Designing a nanobody against a MoaD/ThiS family protein

The target is a MoaD/ThiS family protein from a Chloroflexota bacterium, and the sequence used may be just one domain of it. The site consists mostly of loops, with some strand and helix, and the nanobody meets it with its three binding loops, CDR1, CDR2 and CDR3.

Target sequence: MSISLHLYGTIAQHAGGKHIATLTIPLEGTTTVRELLARFSIPPEETGLVFINAVLHDLPGLHLSLDDPVHDGDHVGIFAADYVWPYQYRGGAPMSSKLAAYTQTHDYLRHRPREAQ

Starting nanobody: QVQLVESGGGLVQAGDSLRLACAASGITSNILVMGWFRQAPGKEREYIARIVTGDGRAYYADSVKGRYTISRDNAKNTAYLQMNSLKPEDTANYYCAALSLSPYGRRVQLNVYWGQGTQVTVSS

Here is the predicted structure of the unmutated complex.
């Protein structure tokens, strides 16, 4: 069991890439986005957009996706917080159910945990 | 739809400081990132700095680290670029950009908006 992990921008350096790292990651039991980041010592605050199977799960400064599970065969894209908007998704993307629910009921900025306003 | 208007450019001397402003108007609540780019004559556009609007984290190109500071006034939907210790090499047209997301149902449309630019000229 494995996933395809793609790191973009400065966070790729944690996995030996300059601006892109592409890896096959073996899975053991339940694995989350948080656990993938931990494998490469990537602090979550350095990440921004997260895509799983071309579905948007996270936005810069939100970090909603950390406990989202990943499954066998998933394509996981994680972008540095300072990354220029990814070319492959410039035409838009579907959102995860969790992210879609937040965007229906909240401005993105209201989800900043330190500053409620 | 978002409109961006830059201001604060001008002619200054080497060693001077200058503050650029980028005011965003229209549907601004979903702006994720605001940033600054510059383009010198005969050169490609260069990334300078960006700010994540939700938490205020700022990021800088190596060429300007230590000399430039980006900030944002949330109440005014305005990003600022403070430029210190200016050099003739900083002469360029400076552009503001904003990345916005437009949720629609279970999808999002991604939009990048650009300002018209403000000229900065640094004489030796």
């Amino acid at each position: 069991m494995s996933i395809s992990l793609h790191l973009y921008g400065t966070i790729a350096q944690h996995a030996g890439g300059k601006h892109i790292a592409t890896l096959t990651i073996p899975l053991e039991g339940t694995t989350t986005v948080r656990e993938l980041l931990a494998r490469f010592s990537i602090p979550p605050e350095e990440t921004g957009l997260v895509f799983i199977n071309a579905v948007l799960h996270d936005l810069p400064g939100l970090h909603l996706s950390l406990d989202d599970p990943v499954h066998d065969g998933d394509h996981v894209g994680i972008f540095a917080a300072d990354y220029v908007w990814p070319y492959q998704y410039r035409g838009g993307a579907p959102m995860s159910s969790k992210l879609a629910a937040y965007t229906q009921t909240h401005d993105y900025l209201r989800h900043r945990p330190r500053e409620a306003q | 739809q978002v409109q961006l208007v830059e201001s604060g450019g001008g002619l200054v001397q080497a060693g001077d400081s200058l503050r650029l402003a980028c005011a965003a108007s229209g549907i601004t609540s979903n702006i994720l990132v605001m940033g600054w780019f510059r383009q010198a004559p005969g050169k490609e556009r260069e990334y300078i700095a960006r700010i994540v609007t939700g938490d205020g984290r700022a990021y800088y190109a190596d060429s300007v680290k230590g000399r430039y500071t980006i900030s944002r006034d949330n109440a005014k939907n305005t990003a600022y670029l403070q430029m210190n210790s200016l050099k003739p090499e900083d002469t360029a047209n400076y552009y503001c950009a904003a990345l916005s997301l437009s949720p629609y149902g279970r999808r999002v449309q991604l939009n990048v908006y650009w300002g018209q630019g403000t000229q900065v000229t640094v004489s030796s």

All structures and binding effects described here are computed; none has been measured. Residues are numbered sequentially along each chain, with no antibody numbering scheme. Each mutant makes one change to the incumbent, the best nanobody so far, and is compared with it.

1. Binder G105, in CDR3, lightly brushes target M95, A100 and Q104. What does G105→T do? Prediction: computed binding goes down, and the mutant cannot be placed on the target with confidence. That leaves no contacts to interpret, though the loop may need glycine's small size or backbone freedom here.

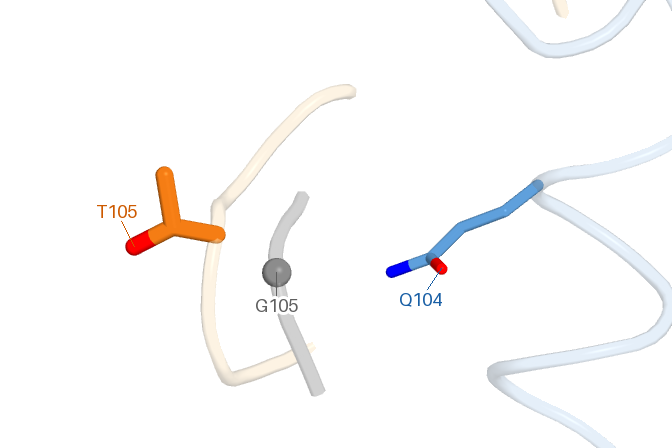
G105→T near target Q104, with the old side chain in gray, the new one in orange and target residues in blue. Throughout, dashed lines are the polar contacts of just the one model drawn; some don't hold up in repeat predictions, and the text doesn't count them.

2. Binder L101, in CDR3, rests against target L59. How does L101→R fare? Prediction: computed binding stays about level, so the leucine remains. The arginine only grazes target T103, and the nanobody shifts. It gains packing at target P60, G61 and D82 but loses hydrogen bonds to the backbone of target E45 and D82, and these effects may cancel.

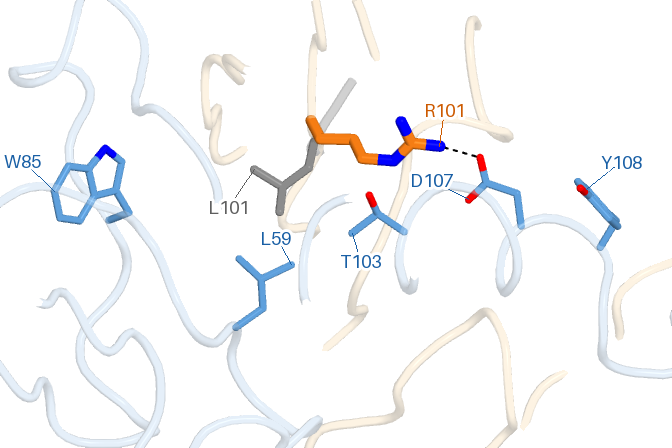
L101→R among target L59, W85, T103, D107 and Y108.

3. Binder Y59, in CDR2, lies against target A81 and D82. What follows from Y59→R? Prediction: there is no real change in computed binding, and the change is dropped. The nanobody moves, binder V52 leaves target P60, and the arginine makes only faint contact with target E45. Despite the acidic residues nearby, it finds no salt bridge.

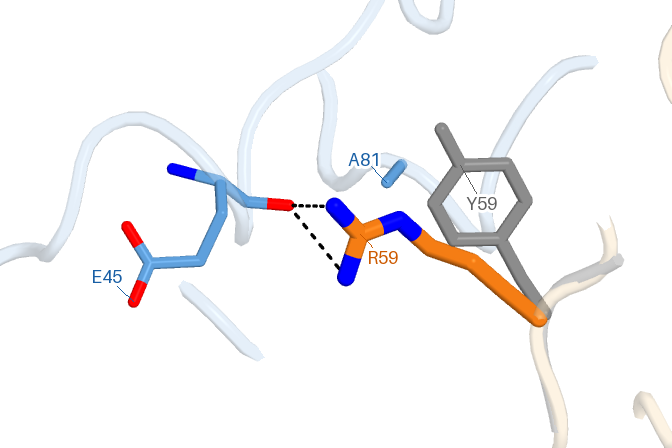
Y59→R near target E45 and A81, with the old binder laid onto the new pose.

4. Y59→F keeps the ring that meets target A81 and D82 and removes its hydroxyl. What is the effect? Prediction: computed binding holds steady, and tyrosine stays. In a shifted pose, the phenylalanine just skims target E45, which binder R57 releases, while binder Y47 and V52 reach target D82 and G61. With both replacements tolerated, the tyrosine's contacts appear dispensable.

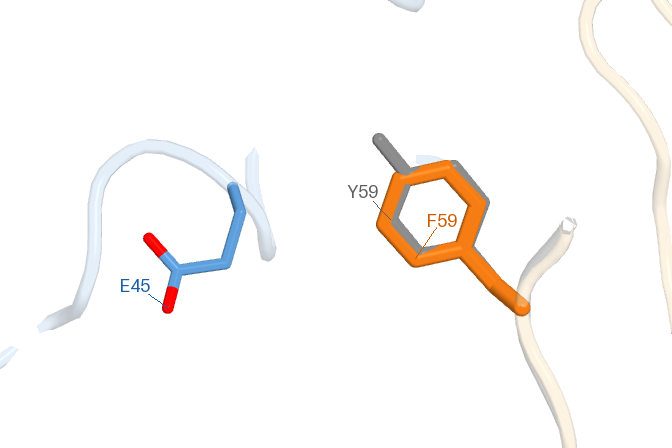
Y59→F beside target E45, with the old binder laid onto the new pose.

5. Binder R106, in CDR3, forms a backbone-to-backbone hydrogen bond with target M95 and also hydrogen-bonds to target S97. What happens with R106→S? Prediction: computed binding is essentially unchanged, and the incumbent stands. The serine has no lasting contact with the target. As the nanobody resettles, however, binder R107 gains a hydrogen bond to the backbone of target G92, which may help compensate.

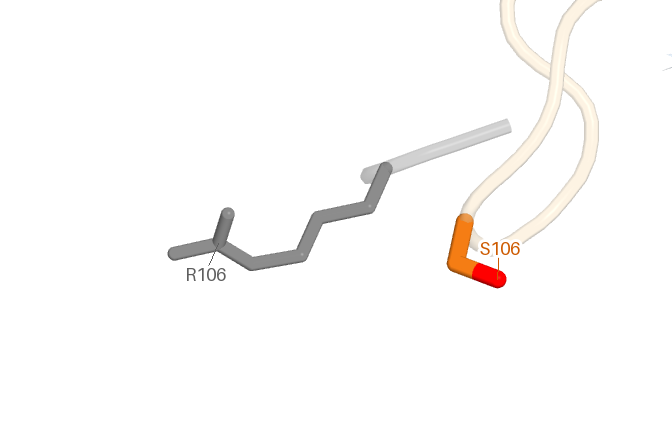
R106→S, with the old binder laid onto the new pose and no target residue close enough to draw.

6. Binder R57, in CDR2, leans on target E45 and hydrogen-bonds to its backbone. Where does R57→V lead? Prediction: computed binding ends up much as before, and the valine is not kept. It makes no consistent contact, and in the altered pose binder R50 and Y59 leave target D82 as binder Y47 moves in. This polar edge of the interface seems to allow several comparable arrangements.

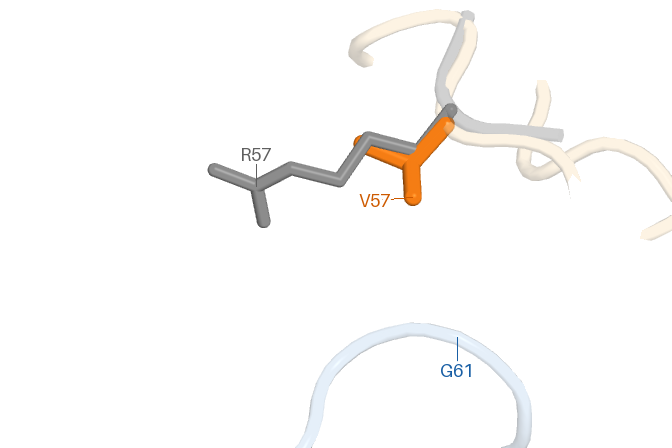
R57→V near target G61, with the old binder laid onto the new pose.

7. Binder L110, in CDR3, has only glancing contact with target Y89, R90 and G92. What does L110→F bring? Prediction: computed binding goes up, and this mutant becomes the incumbent. The phenylalanine settles against target L49, F51, L56 and P86, a nonpolar patch largely on the strands. Its broad ring probably buries surface that leucine misses. Elsewhere, binder R50 gains a salt bridge to target D82, while binder R57 loses its hydrogen bond to target E45.

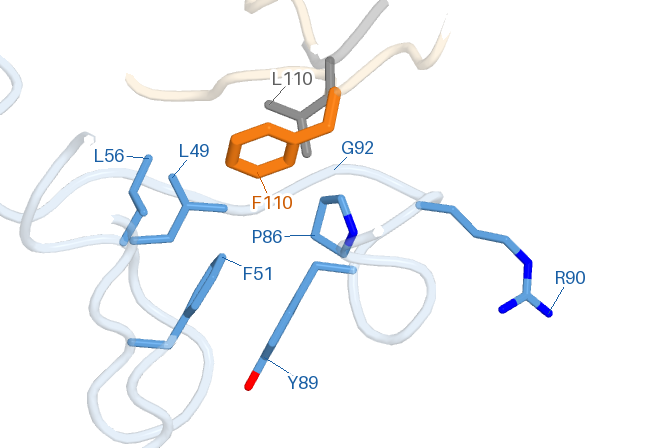
L110→F with target L49, F51, L56, P86, Y89, R90 and G92.

8. Binder Y104, in CDR3, has no persistent contact with the target. How does Y104→R compare? Prediction: computed binding hardly moves, so tyrosine is retained. The arginine finds no partner either, which likely explains why swapping a ring for a positive charge matters so little here.

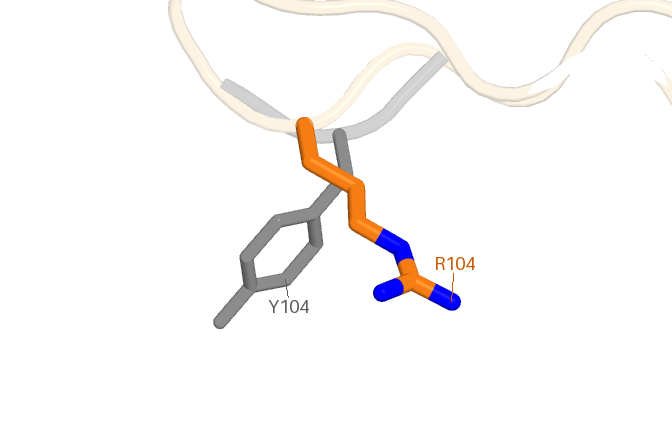
Y104→R, with no target residue close enough to draw.

9. Binder L101 still sits against target L59. What comes of L101→N? Prediction: computed binding goes down, and the mutant is set aside. Asparagine keeps only a weak touch on target L59, so the likely cost is lost hydrophobic packing. The earlier arginine also gives up that packing, but it comes with a shifted pose and new contacts that may make up the loss.

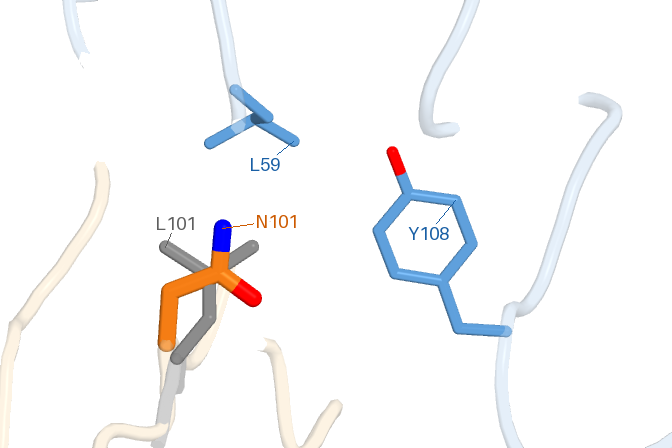
L101→N beside target L59 and Y108.

10. In the incumbent, binder P103 in CDR3 does not reliably touch the target. What results from P103→F? Prediction: computed binding remains about the same, and proline stays. The ring meets target M95 and T103, and a change of pose brings binder V33, F37 and A97 against target W85. The contacts do not explain why this added packing yields no gain.

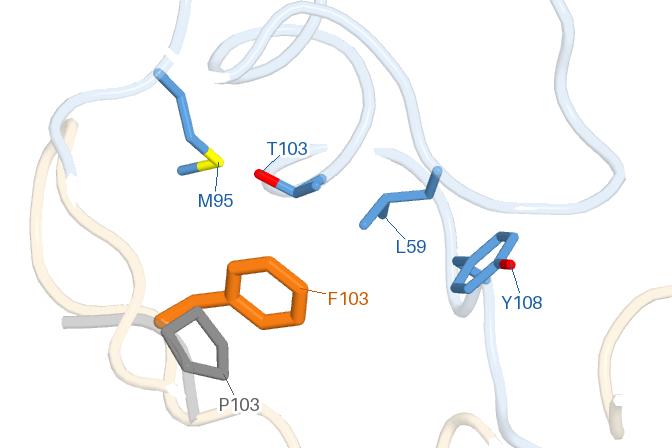
P103→F among target L59, M95, T103 and Y108.

11. Binder L99, in CDR3, nestles against target V84 and P86. What does the smaller side chain of L99→V do? Prediction: computed binding is roughly unchanged, and the incumbent carries on. Valine keeps target V84 but no longer reaches P86. Binder L32 replaces R50 against target V84, and binder R57 regains its hydrogen bond to target E45, perhaps balancing the loss.

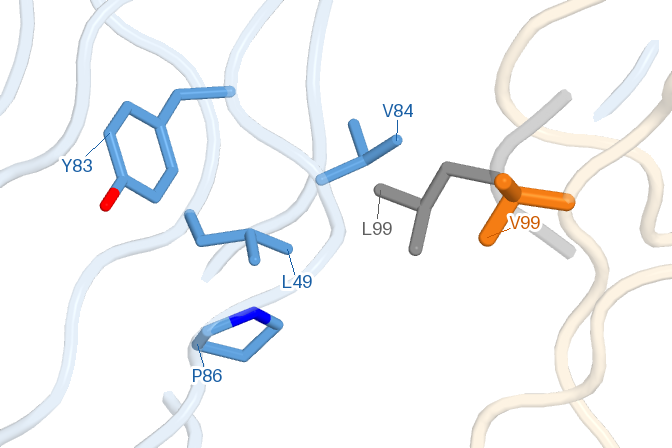
L99→V near target L49, Y83, V84 and P86.

12. Starting from the same leucine against target V84 and P86, what about the larger side chain of L99→W? Prediction: computed binding goes up, making this the new incumbent. Tryptophan lies against target V84 and W85. Binder F110 also picks up target W85 while leaving L56, and binder R50 loses its hydrogen bond to the backbone of target D82. Since valine makes no difference, the gain plausibly comes from an aromatic surface large enough to engage target W85.

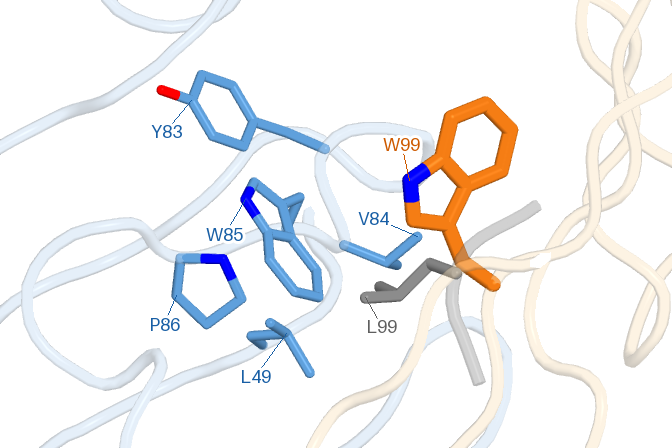
L99→W with target L49, Y83, V84, W85 and P86.

13. Binder V108, in CDR3, contacts target M95 and pairs its backbone with that of target A93. How does V108→I turn out? Prediction: no clear change in computed binding appears, so valine is kept. Isoleucine preserves both interactions and also reaches target L56, while binder N30 gains a hydrogen bond to the backbone of target Y108. Both branched side chains seem to fit, and the additions may be too modest to register.

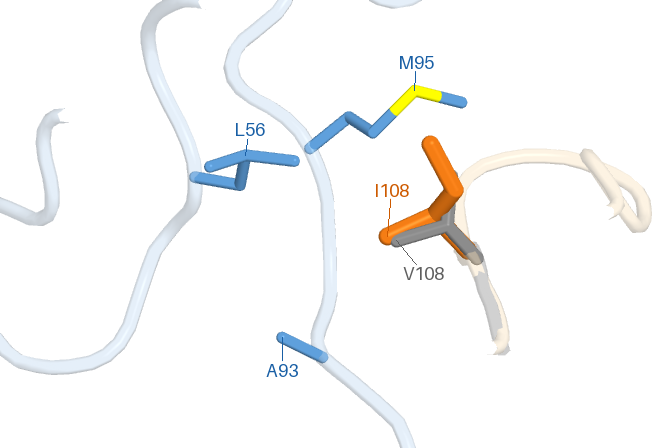
V108→I beside target L56, A93 and M95.

14. Binder G54, in CDR2, is in marginal contact with target Y108 and R112. What follows from G54→L? Prediction: computed binding goes up by a large margin, and the mutant takes over as incumbent. Leucine tucks in among target G61, L62, Y108 and L109, probably filling a hydrophobic space that glycine leaves empty. Binder N30 also gains a hydrogen bond to the backbone of target Y108. That bond appears in the V108→I mutant without benefit, so the new packing is the likelier cause.

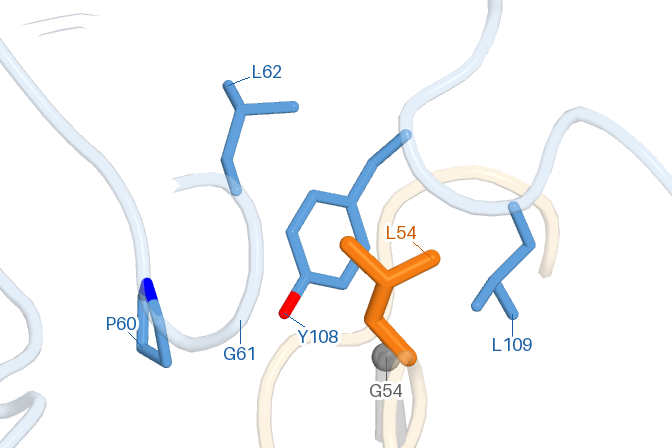
G54→L among target P60, G61, L62, Y108 and L109.

15. Binder R106 hydrogen-bonds to target S97 and, backbone to backbone, to target M95. What is the effect of R106→K? Prediction: computed binding stays where it is, and arginine remains. Lysine keeps the backbone bond and trades the bond to target S97 for packing against target A100. Together with the serine result, this suggests that the side chain here matters little.

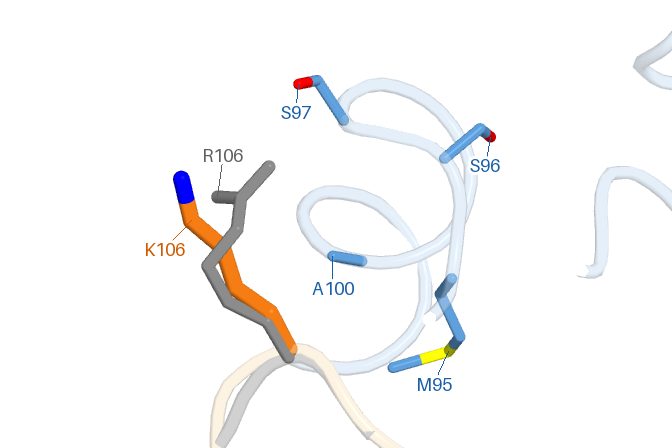
R106→K near target M95, S96, S97 and A100.

16. Binder F110 now presses against target L49, F51, W85 and P86. With W99 and L54 in the binder, how does F110→L fare? Prediction: computed binding goes down sharply, and phenylalanine stays. Leucine holds on to target W85 alone, and CDR1 loses contacts with target V84, D107 and Y108. The later changes do not stand in for the ring, which appears to anchor CDR3 and may steady the wider interface.

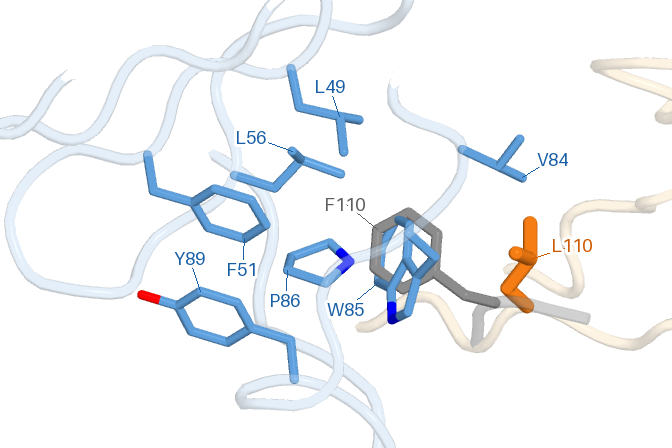
F110→L with target L49, F51, L56, V84, W85, P86 and Y89.

17. Binder L32, in CDR1, sits against target V84 and Y108. What does L32→F do? Prediction: computed binding goes down, so leucine is retained. The ring keeps both contacts and adds target P60, but binder L54 loses target L109, binder N30 its hydrogen bond to target Y108, and binder R50 its salt bridge to target D82. Other backbone hydrogen bonds form, yet the extra bulk seems to disturb a region that is already well filled.

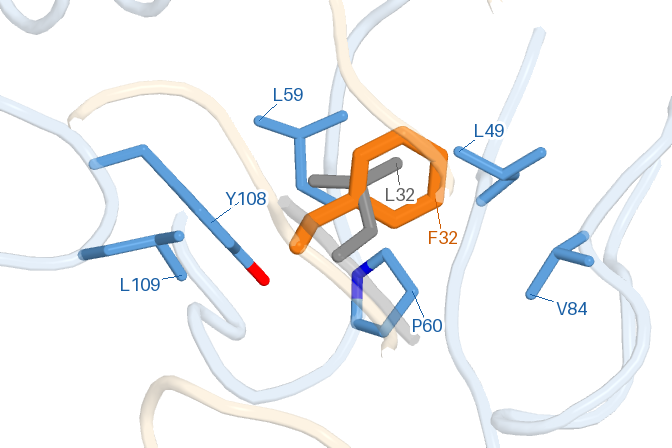
L32→F among target L49, L59, P60, V84, Y108 and L109.

The best design overall carries G54→L/L99→W/L110→F. Its computed binding is far above that of the starting nanobody, and its interface is predicted with confidence.

Final nanobody: QVQLVESGGGLVQAGDSLRLACAASGITSNILVMGWFRQAPGKEREYIARIVTLDGRAYYADSVKGRYTISRDNAKNTAYLQMNSLKPEDTANYYCAAWSLSPYGRRVQFNVYWGQGTQVTVSS

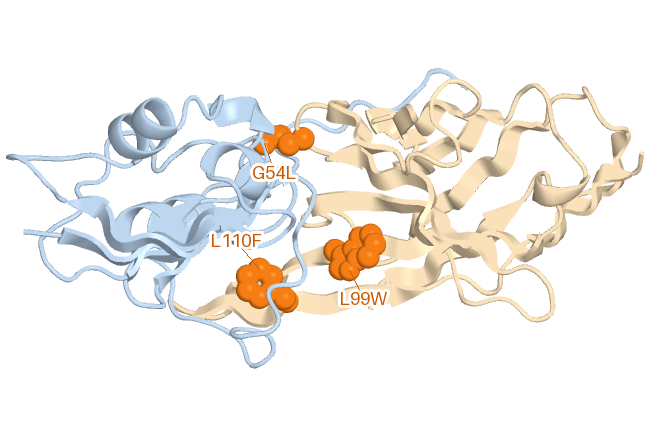
The final complex, with the target in pale blue, the binder in pale orange and the side chains that differ from the start as orange spheres.

What does this target want from a binder? The predictions favor nonpolar side chains matched to two hydrophobic areas. One takes aromatic rings from CDR3: phenylalanine at binder position 110 against target L49, F51, W85 and P86, and tryptophan at 99 against target V84 and W85. The other takes leucine at binder position 54, among target G61, L62, Y108 and L109.

Around these anchors, the predictions favor keeping binder L32, L101 and G105. The final model also holds a salt bridge from binder R50 to target D82 and a backbone pairing of CDR3 with target A93 and M95, although neither is tested in isolation. Binder positions 57, 59, 103, 104, 106 and 108 tolerate the replacements tried, with no predicted gain. The computed results argue against leucine at binder position 110, a bulky ring at 32, a short polar side chain at 101 and threonine at 105.